# Minibinder substitutions against a molybdopterin synthase sulfur carrier subunit

The binder covers a largely hydrophobic patch of strands and loops on the molybdopterin synthase sulfur carrier subunit from Microbotryomycetes. Acidic residues line one edge of the patch, while a tyrosine and an arginine sit at another.

Target sequence: MNVLQITLLFFASVRTSLPSEPYSTTVSLPSDPTPYPISLLRQHLIEQVYPGNQEFKQALLKSAWSVDEEMVDESDEQRVMLKGGEIVCPIPPVSGG

Starting binder, 63 residues with three helices: MSEEEKERILSMYKRLRDLFKQPEMKRFYTKEFGKGLSEEEKDEIVEEFIEQLEDEIEEYENQ

Every structure here is a prediction, and every statement about binding is inferred from those structures, not measured.

At the start, binder helix 1 lies across target Leu9, Ile87 and Ile91, helix 2 meets target Met71 and Pro93, and helix 3 covers target Phe11. Each step modifies the best design so far, called the reference, and is compared with it.

## Step 1: F28K

Binder Phe28, in helix 2, rests against target Met71. With lysine in its place, predicted affinity increases, and the variant becomes the reference. Lys28 keeps that contact and adds a salt bridge to target Glu70. Lysine probably suits this acidic edge because it combines a hydrocarbon stem with a positive tip.

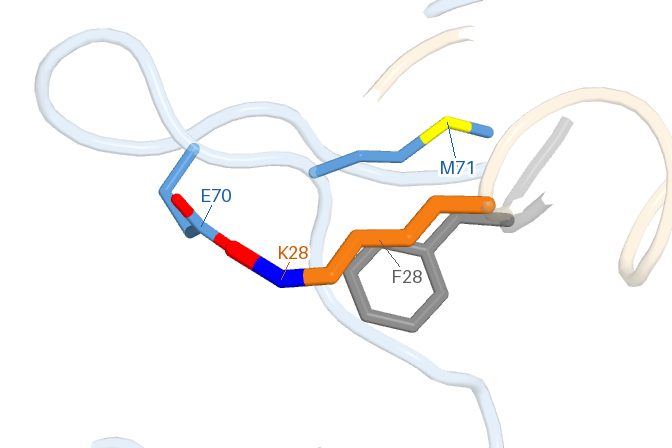
F28K beside target Glu70 and Met71, with the old side chain gray, the new one orange and target residues blue. Only one of the repeated predictions is pictured each time, with dashes for its possible hydrogen bonds; the discussion ignores those that don't recur across predictions.

## Step 2: E56I

In helix 3, binder Glu56 touches target Phe11, hydrogen-bonds to the target's Ala12 backbone and pairs with target Arg15. Isoleucine is disfavored by the calculation and is not kept. It contacts target Phe11 and Tyr23, which apparently cannot compensate for the lost polar interactions.

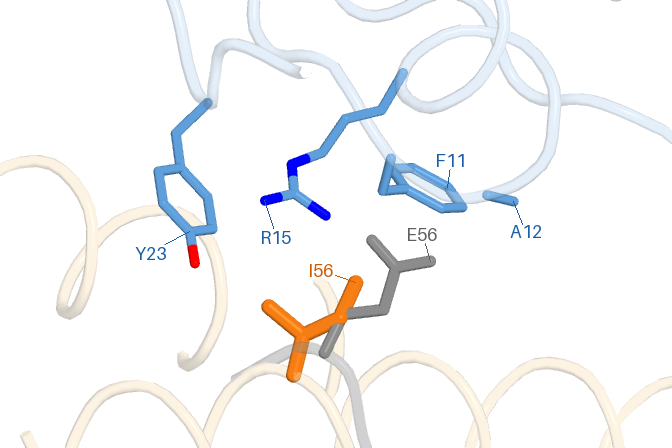
E56I with target Phe11, Ala12, Arg15 and Tyr23.

## Step 3: Y29I

Binder Tyr29, in helix 2, lies against target Met71 and Ile91. Predicted binding is reduced with isoleucine, so tyrosine stays. Ile29 only grazes Met71, suggesting that it is too short to fill the ring's space.

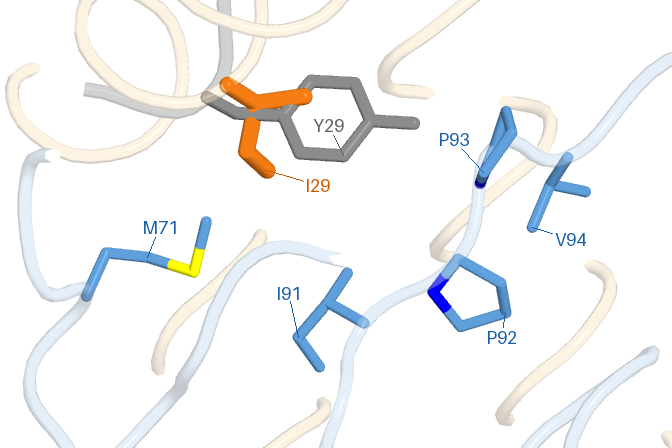
Y29I with target Met71 and Ile91 through Val94.

## Step 4: F33L

Binder Phe33, in helix 2, contacts target Ala64, Met71, Ile91 and Pro93. Predicted affinity decreases sharply with leucine, and the reference stands. Of those partners only Pro93 remains, so the broad ring seems necessary to span this surface.

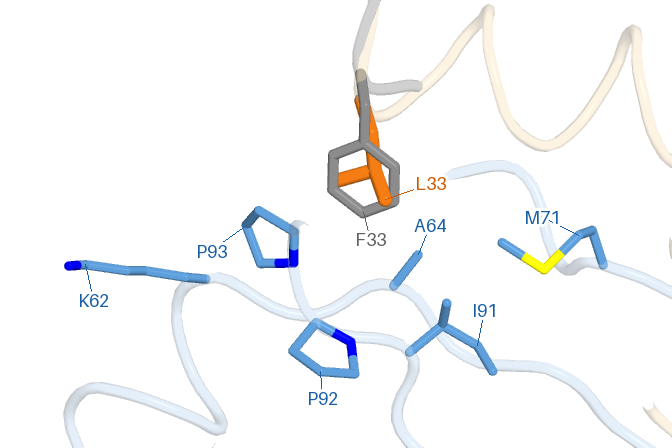
F33L with target Ala64, Met71, Ile91 and Pro93.

## Step 5: E48M+Q63I

Binder Glu48, in helix 3, touches target Val94 and Gly96, while the binder's terminal Gln63 hydrogen-bonds to target Tyr23. The calculation disfavors the pair, which is dropped. Met48 still meets Val94 and Ile63 meets Tyr23, but the hydrogen bond disappears, as does binder Lys28's salt bridge. Either substitution could be responsible.

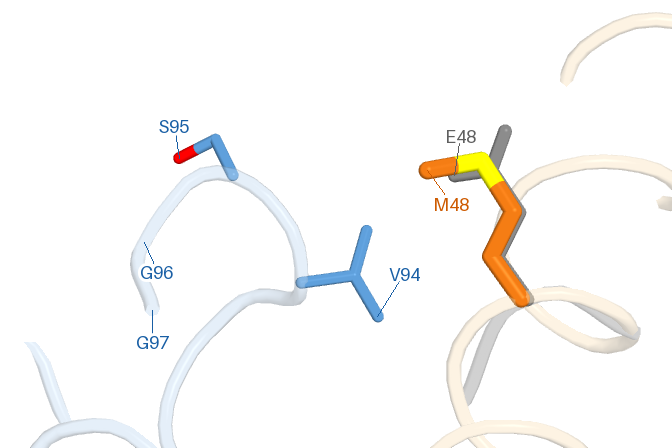
E48M with target Val94 through Gly97.

## Step 6: M25F

Binder Met25, in helix 2, sits against target Glu70 and Met71. Phenylalanine leaves predicted binding essentially unchanged and is not adopted. The ring keeps the Met71 contact, which may be enough here. Binder Lys28 loses its salt bridge at no evident net cost, so that bridge may not fully explain step 1.

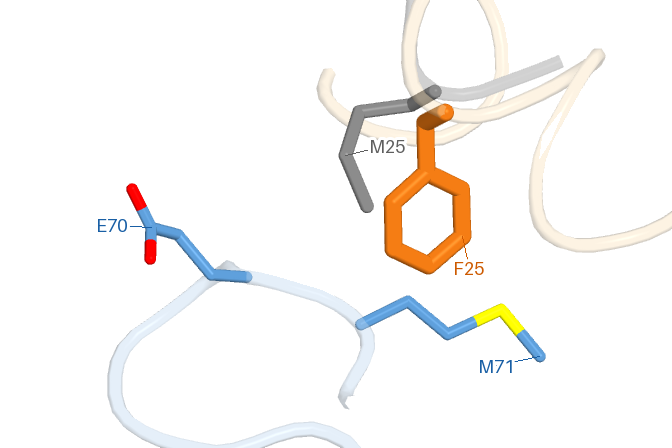
M25F with target Glu70 and Met71.

## Step 7: E59G+Y60H

In binder helix 3, Glu59 forms a salt bridge with target Arg15, and Tyr60 leans on target Tyr23. Together the substitutions reduce predicted binding, and neither is kept. His60 still touches Tyr23, but Gly59 has no stable partner. The lost charge pair and glycine's tendency to loosen helices are plausible causes, though histidine may contribute.

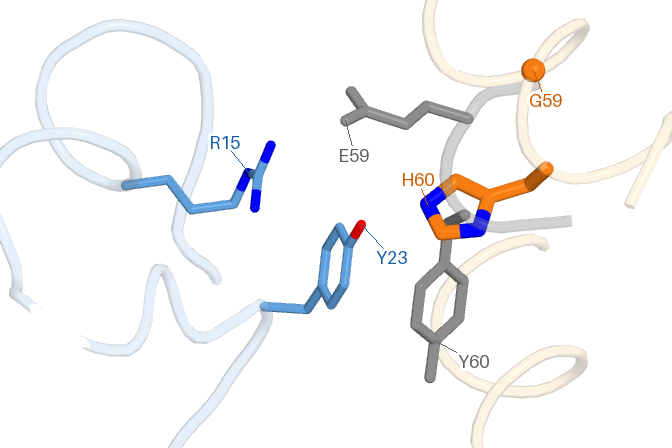
E59G+Y60H with target Arg15 and Tyr23.

## Step 8: F49V+Y60V

Binder Phe49 contacts target Phe11, Ile91 and Val94, and binder Tyr60, further along helix 3, contacts target Tyr23. Predicted affinity increases greatly with valine at both positions, making this the reference.

Val49 retains Phe11 and Val94, and Val60 retains Tyr23. Binder Leu16 now reaches target Phe11, while binder Met1 and Ile9 reach target Tyr23, although some other contacts vanish. Smaller side chains may let helix 1 settle differently, but neither substitution can be credited alone.

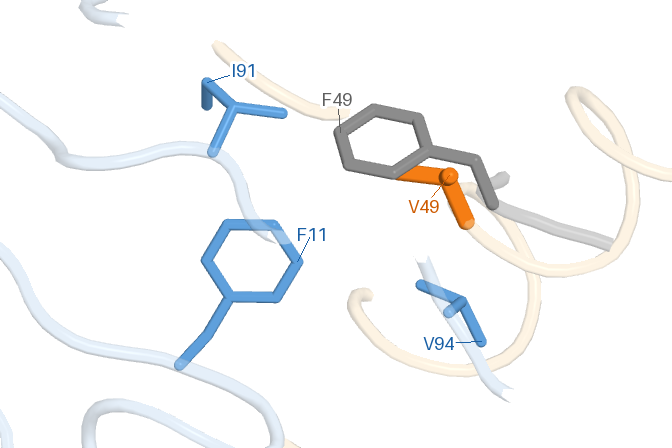
F49V with target Phe11, Ile91 and Val94.

## Step 9: Y13L

Binder Tyr13, in helix 1, touches target Leu9, Phe11 and Tyr23 and hydrogen-bonds to the target's Phe10 backbone. With leucine, predicted binding is about the same, and the reference stays. Leu13 keeps only Leu9, which binder Leu16 now also touches, perhaps offsetting the losses.

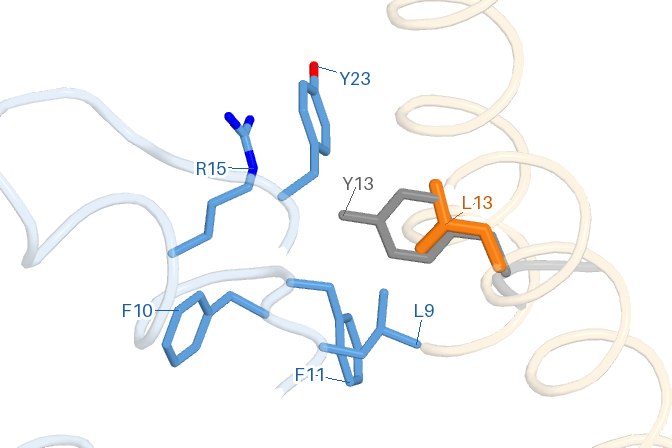
Y13L with target Leu9, Phe10, Phe11 and Tyr23.

## Step 10: F20W

Binder Phe20, in helix 1, meets target Ile91. Tryptophan is strongly disfavored by the calculation and is discarded. It touches target Met71 as well as Ile91, but binder Leu16, Tyr29 and Phe33 all lose contacts. The larger ring probably disturbs its neighbors' fit.

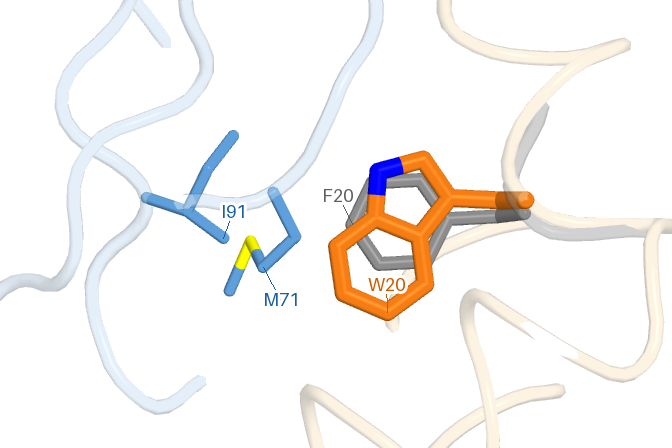
F20W with target Met71 and Ile91.

## Step 11: F33L

In the current reference, binder Phe33 reaches from helix 2 to target Ser63, Ala64, Pro92 and Pro93. Leucine reduces predicted binding, so phenylalanine is retained. Leu33 makes only a glancing contact with Pro93. The penalty is smaller than in step 4, but again suggests inadequate coverage.

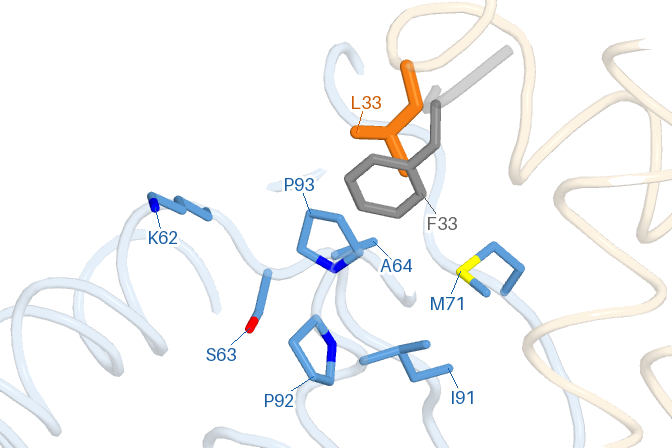
F33L with target Ser63, Ala64, Pro92 and Pro93.

## Step 12: I9W

Binder Ile9, in helix 1, touches target Tyr23. Tryptophan brings a large decrease in predicted affinity and is not carried forward. It keeps that contact and adds a hydrogen bond to target Ser24, so the contacts do not explain the result.

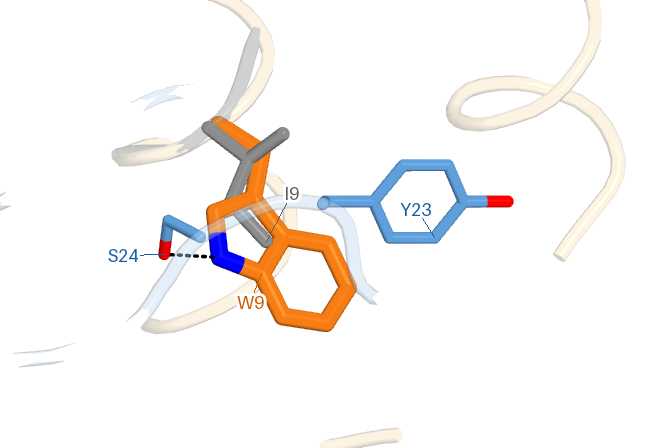
I9W with target Tyr23 and Ser24.

## Step 13: R8P

Binder Arg8, in helix 1, hydrogen-bonds to target Thr7. Predicted binding is roughly unchanged by proline, and arginine stays. Pro8 has no lasting target contact, suggesting that the bond is dispensable. Proline usually strains helices, but no clear penalty appears here.

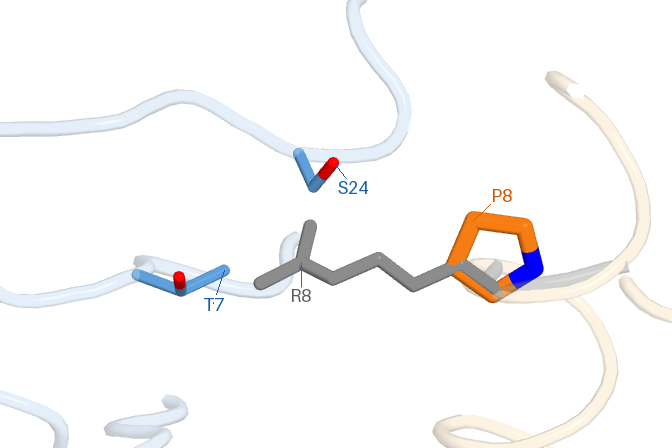
R8P with target Thr7 and Ser24.

## Step 14: E32R

Binder Glu32, in helix 2, sits near the similarly charged target Glu74. Arginine is favored by the calculation and enters the reference. It forms a salt bridge with Glu74, touches target Ala64 and hydrogen-bonds to the target's Ser63 backbone. Replacing repulsion with attraction likely outweighs its proximity to the positive target Arg42.

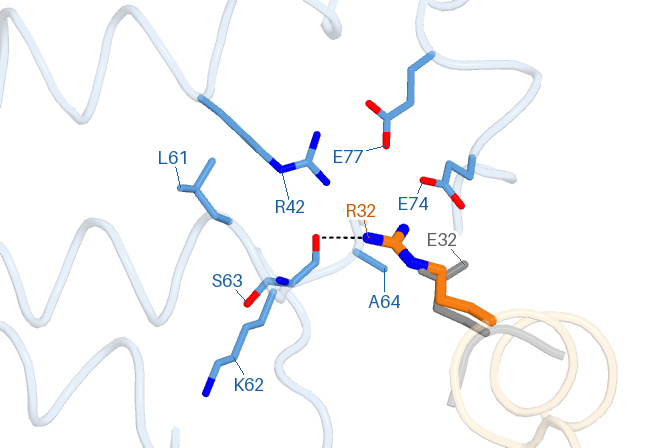
E32R with target Arg42, Ser63, Ala64 and Glu74.

## Step 15: R32D+E48Y

Binder Arg32, in helix 2, engages target Ser63, Ala64 and Glu74, while binder Glu48, in helix 3, touches target Val94. Predicted binding is greatly reduced, and the reference holds. Tyr48 keeps Val94, but Asp32 loses arginine's interactions and puts negative charge near target Asp73 and Glu74. Repulsion would agree with step 14, although tyrosine's effect is not isolated.

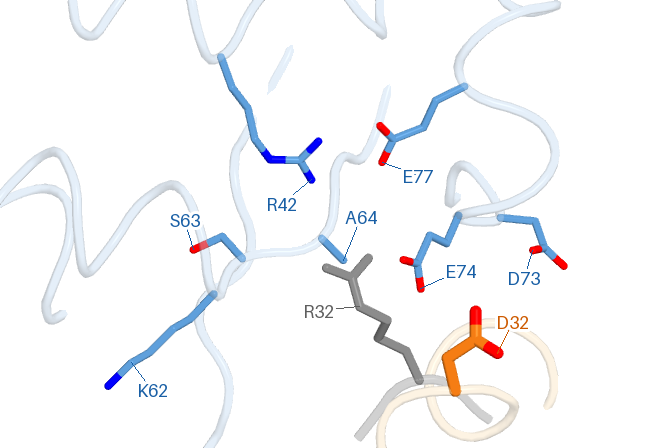
R32D with target Ser63, Ala64, Asp73 and Glu74.

## Step 16: M12Y+Y13I

In binder helix 1, Met12 covers target Thr7, Leu9 and Ile87, and Tyr13 contacts target Leu9, Tyr23 and the Phe10 backbone. The calculation strongly disfavors this pair, so both are dropped. Tyr12 loses Thr7, Ile13 keeps only Tyr23, and binder Arg32 loses its salt bridge. Since leucine is tolerated at position 13, the bulk of Tyr12 or the branching of Ile13 may matter more than the missing Tyr13 hydrogen bond.

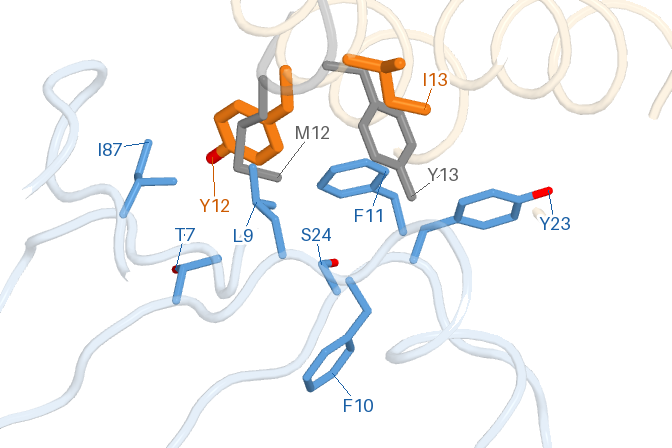
M12Y+Y13I with target Thr7, Leu9, Phe10, Tyr23 and Ile87.

## Step 17: Q52N

Binder Gln52, in helix 3, rests on target Phe11. Asparagine leaves predicted affinity about level and is not adopted. The shorter amide touches target Phe11 and Ala12, apparently doing much the same job.

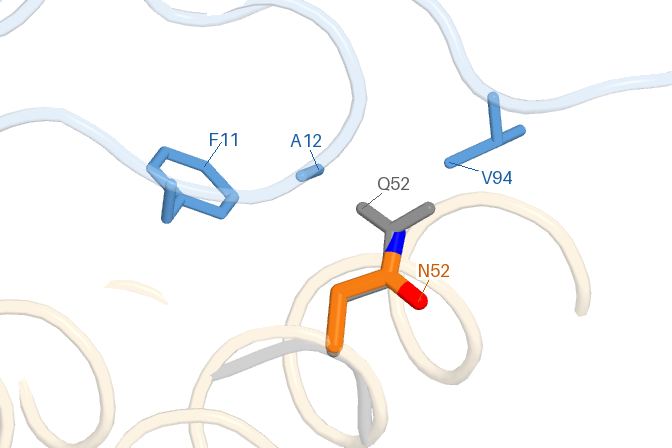
Q52N with target Phe11, Ala12 and Val94.

## The resulting design

The best design in the series is the step 14 variant, carrying F28K+E32R+F49V+Y60V. Its predicted binding is greatly improved over the start, and its interface is modelled with confidence.

Final sequence: MSEEEKERILSMYKRLRDLFKQPEMKRKYTKRFGKGLSEEEKDEIVEEVIEQLEDEIEEVENQ

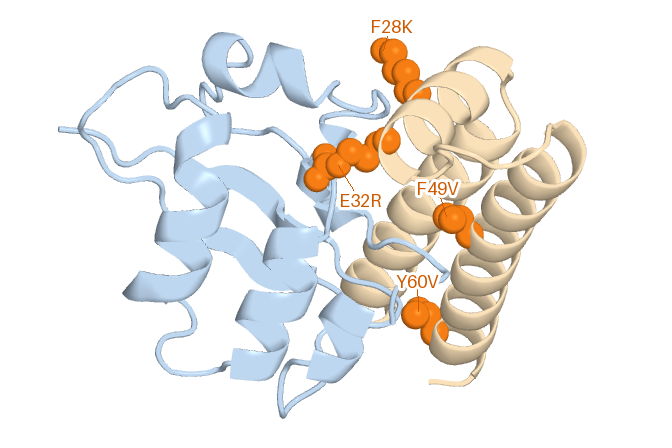
The final complex, with the target pale blue, the binder pale orange and side chains that differ from the start as orange spheres.

## What this target wants from a binder

The predictions favor a closely fitted hydrophobic center. Binder Met12, Leu16 and Phe20 cover the target's strands, while aromatic rings at binder positions 29 and 33 cover the surface around target Ile91 and Pro93. Valines at binder positions 49 and 60 are favored as a pair.

At the edges, the predictions favor complementary charge: binder Lys28 and Arg32 facing target Glu70 and Glu74, and binder Glu56, possibly with Glu59, facing target Arg15. Binder positions 8, 13, 25 and 52 each tolerate the single substitution tried.

The calculations argue against tryptophan at binder position 9 or 20, smaller aliphatic residues at 29 or 33, an acid at 32 and isoleucine at 56. They also disfavor E48M+Q63I, E59G+Y60H and M12Y+Y13I, without showing which member of each pair is responsible.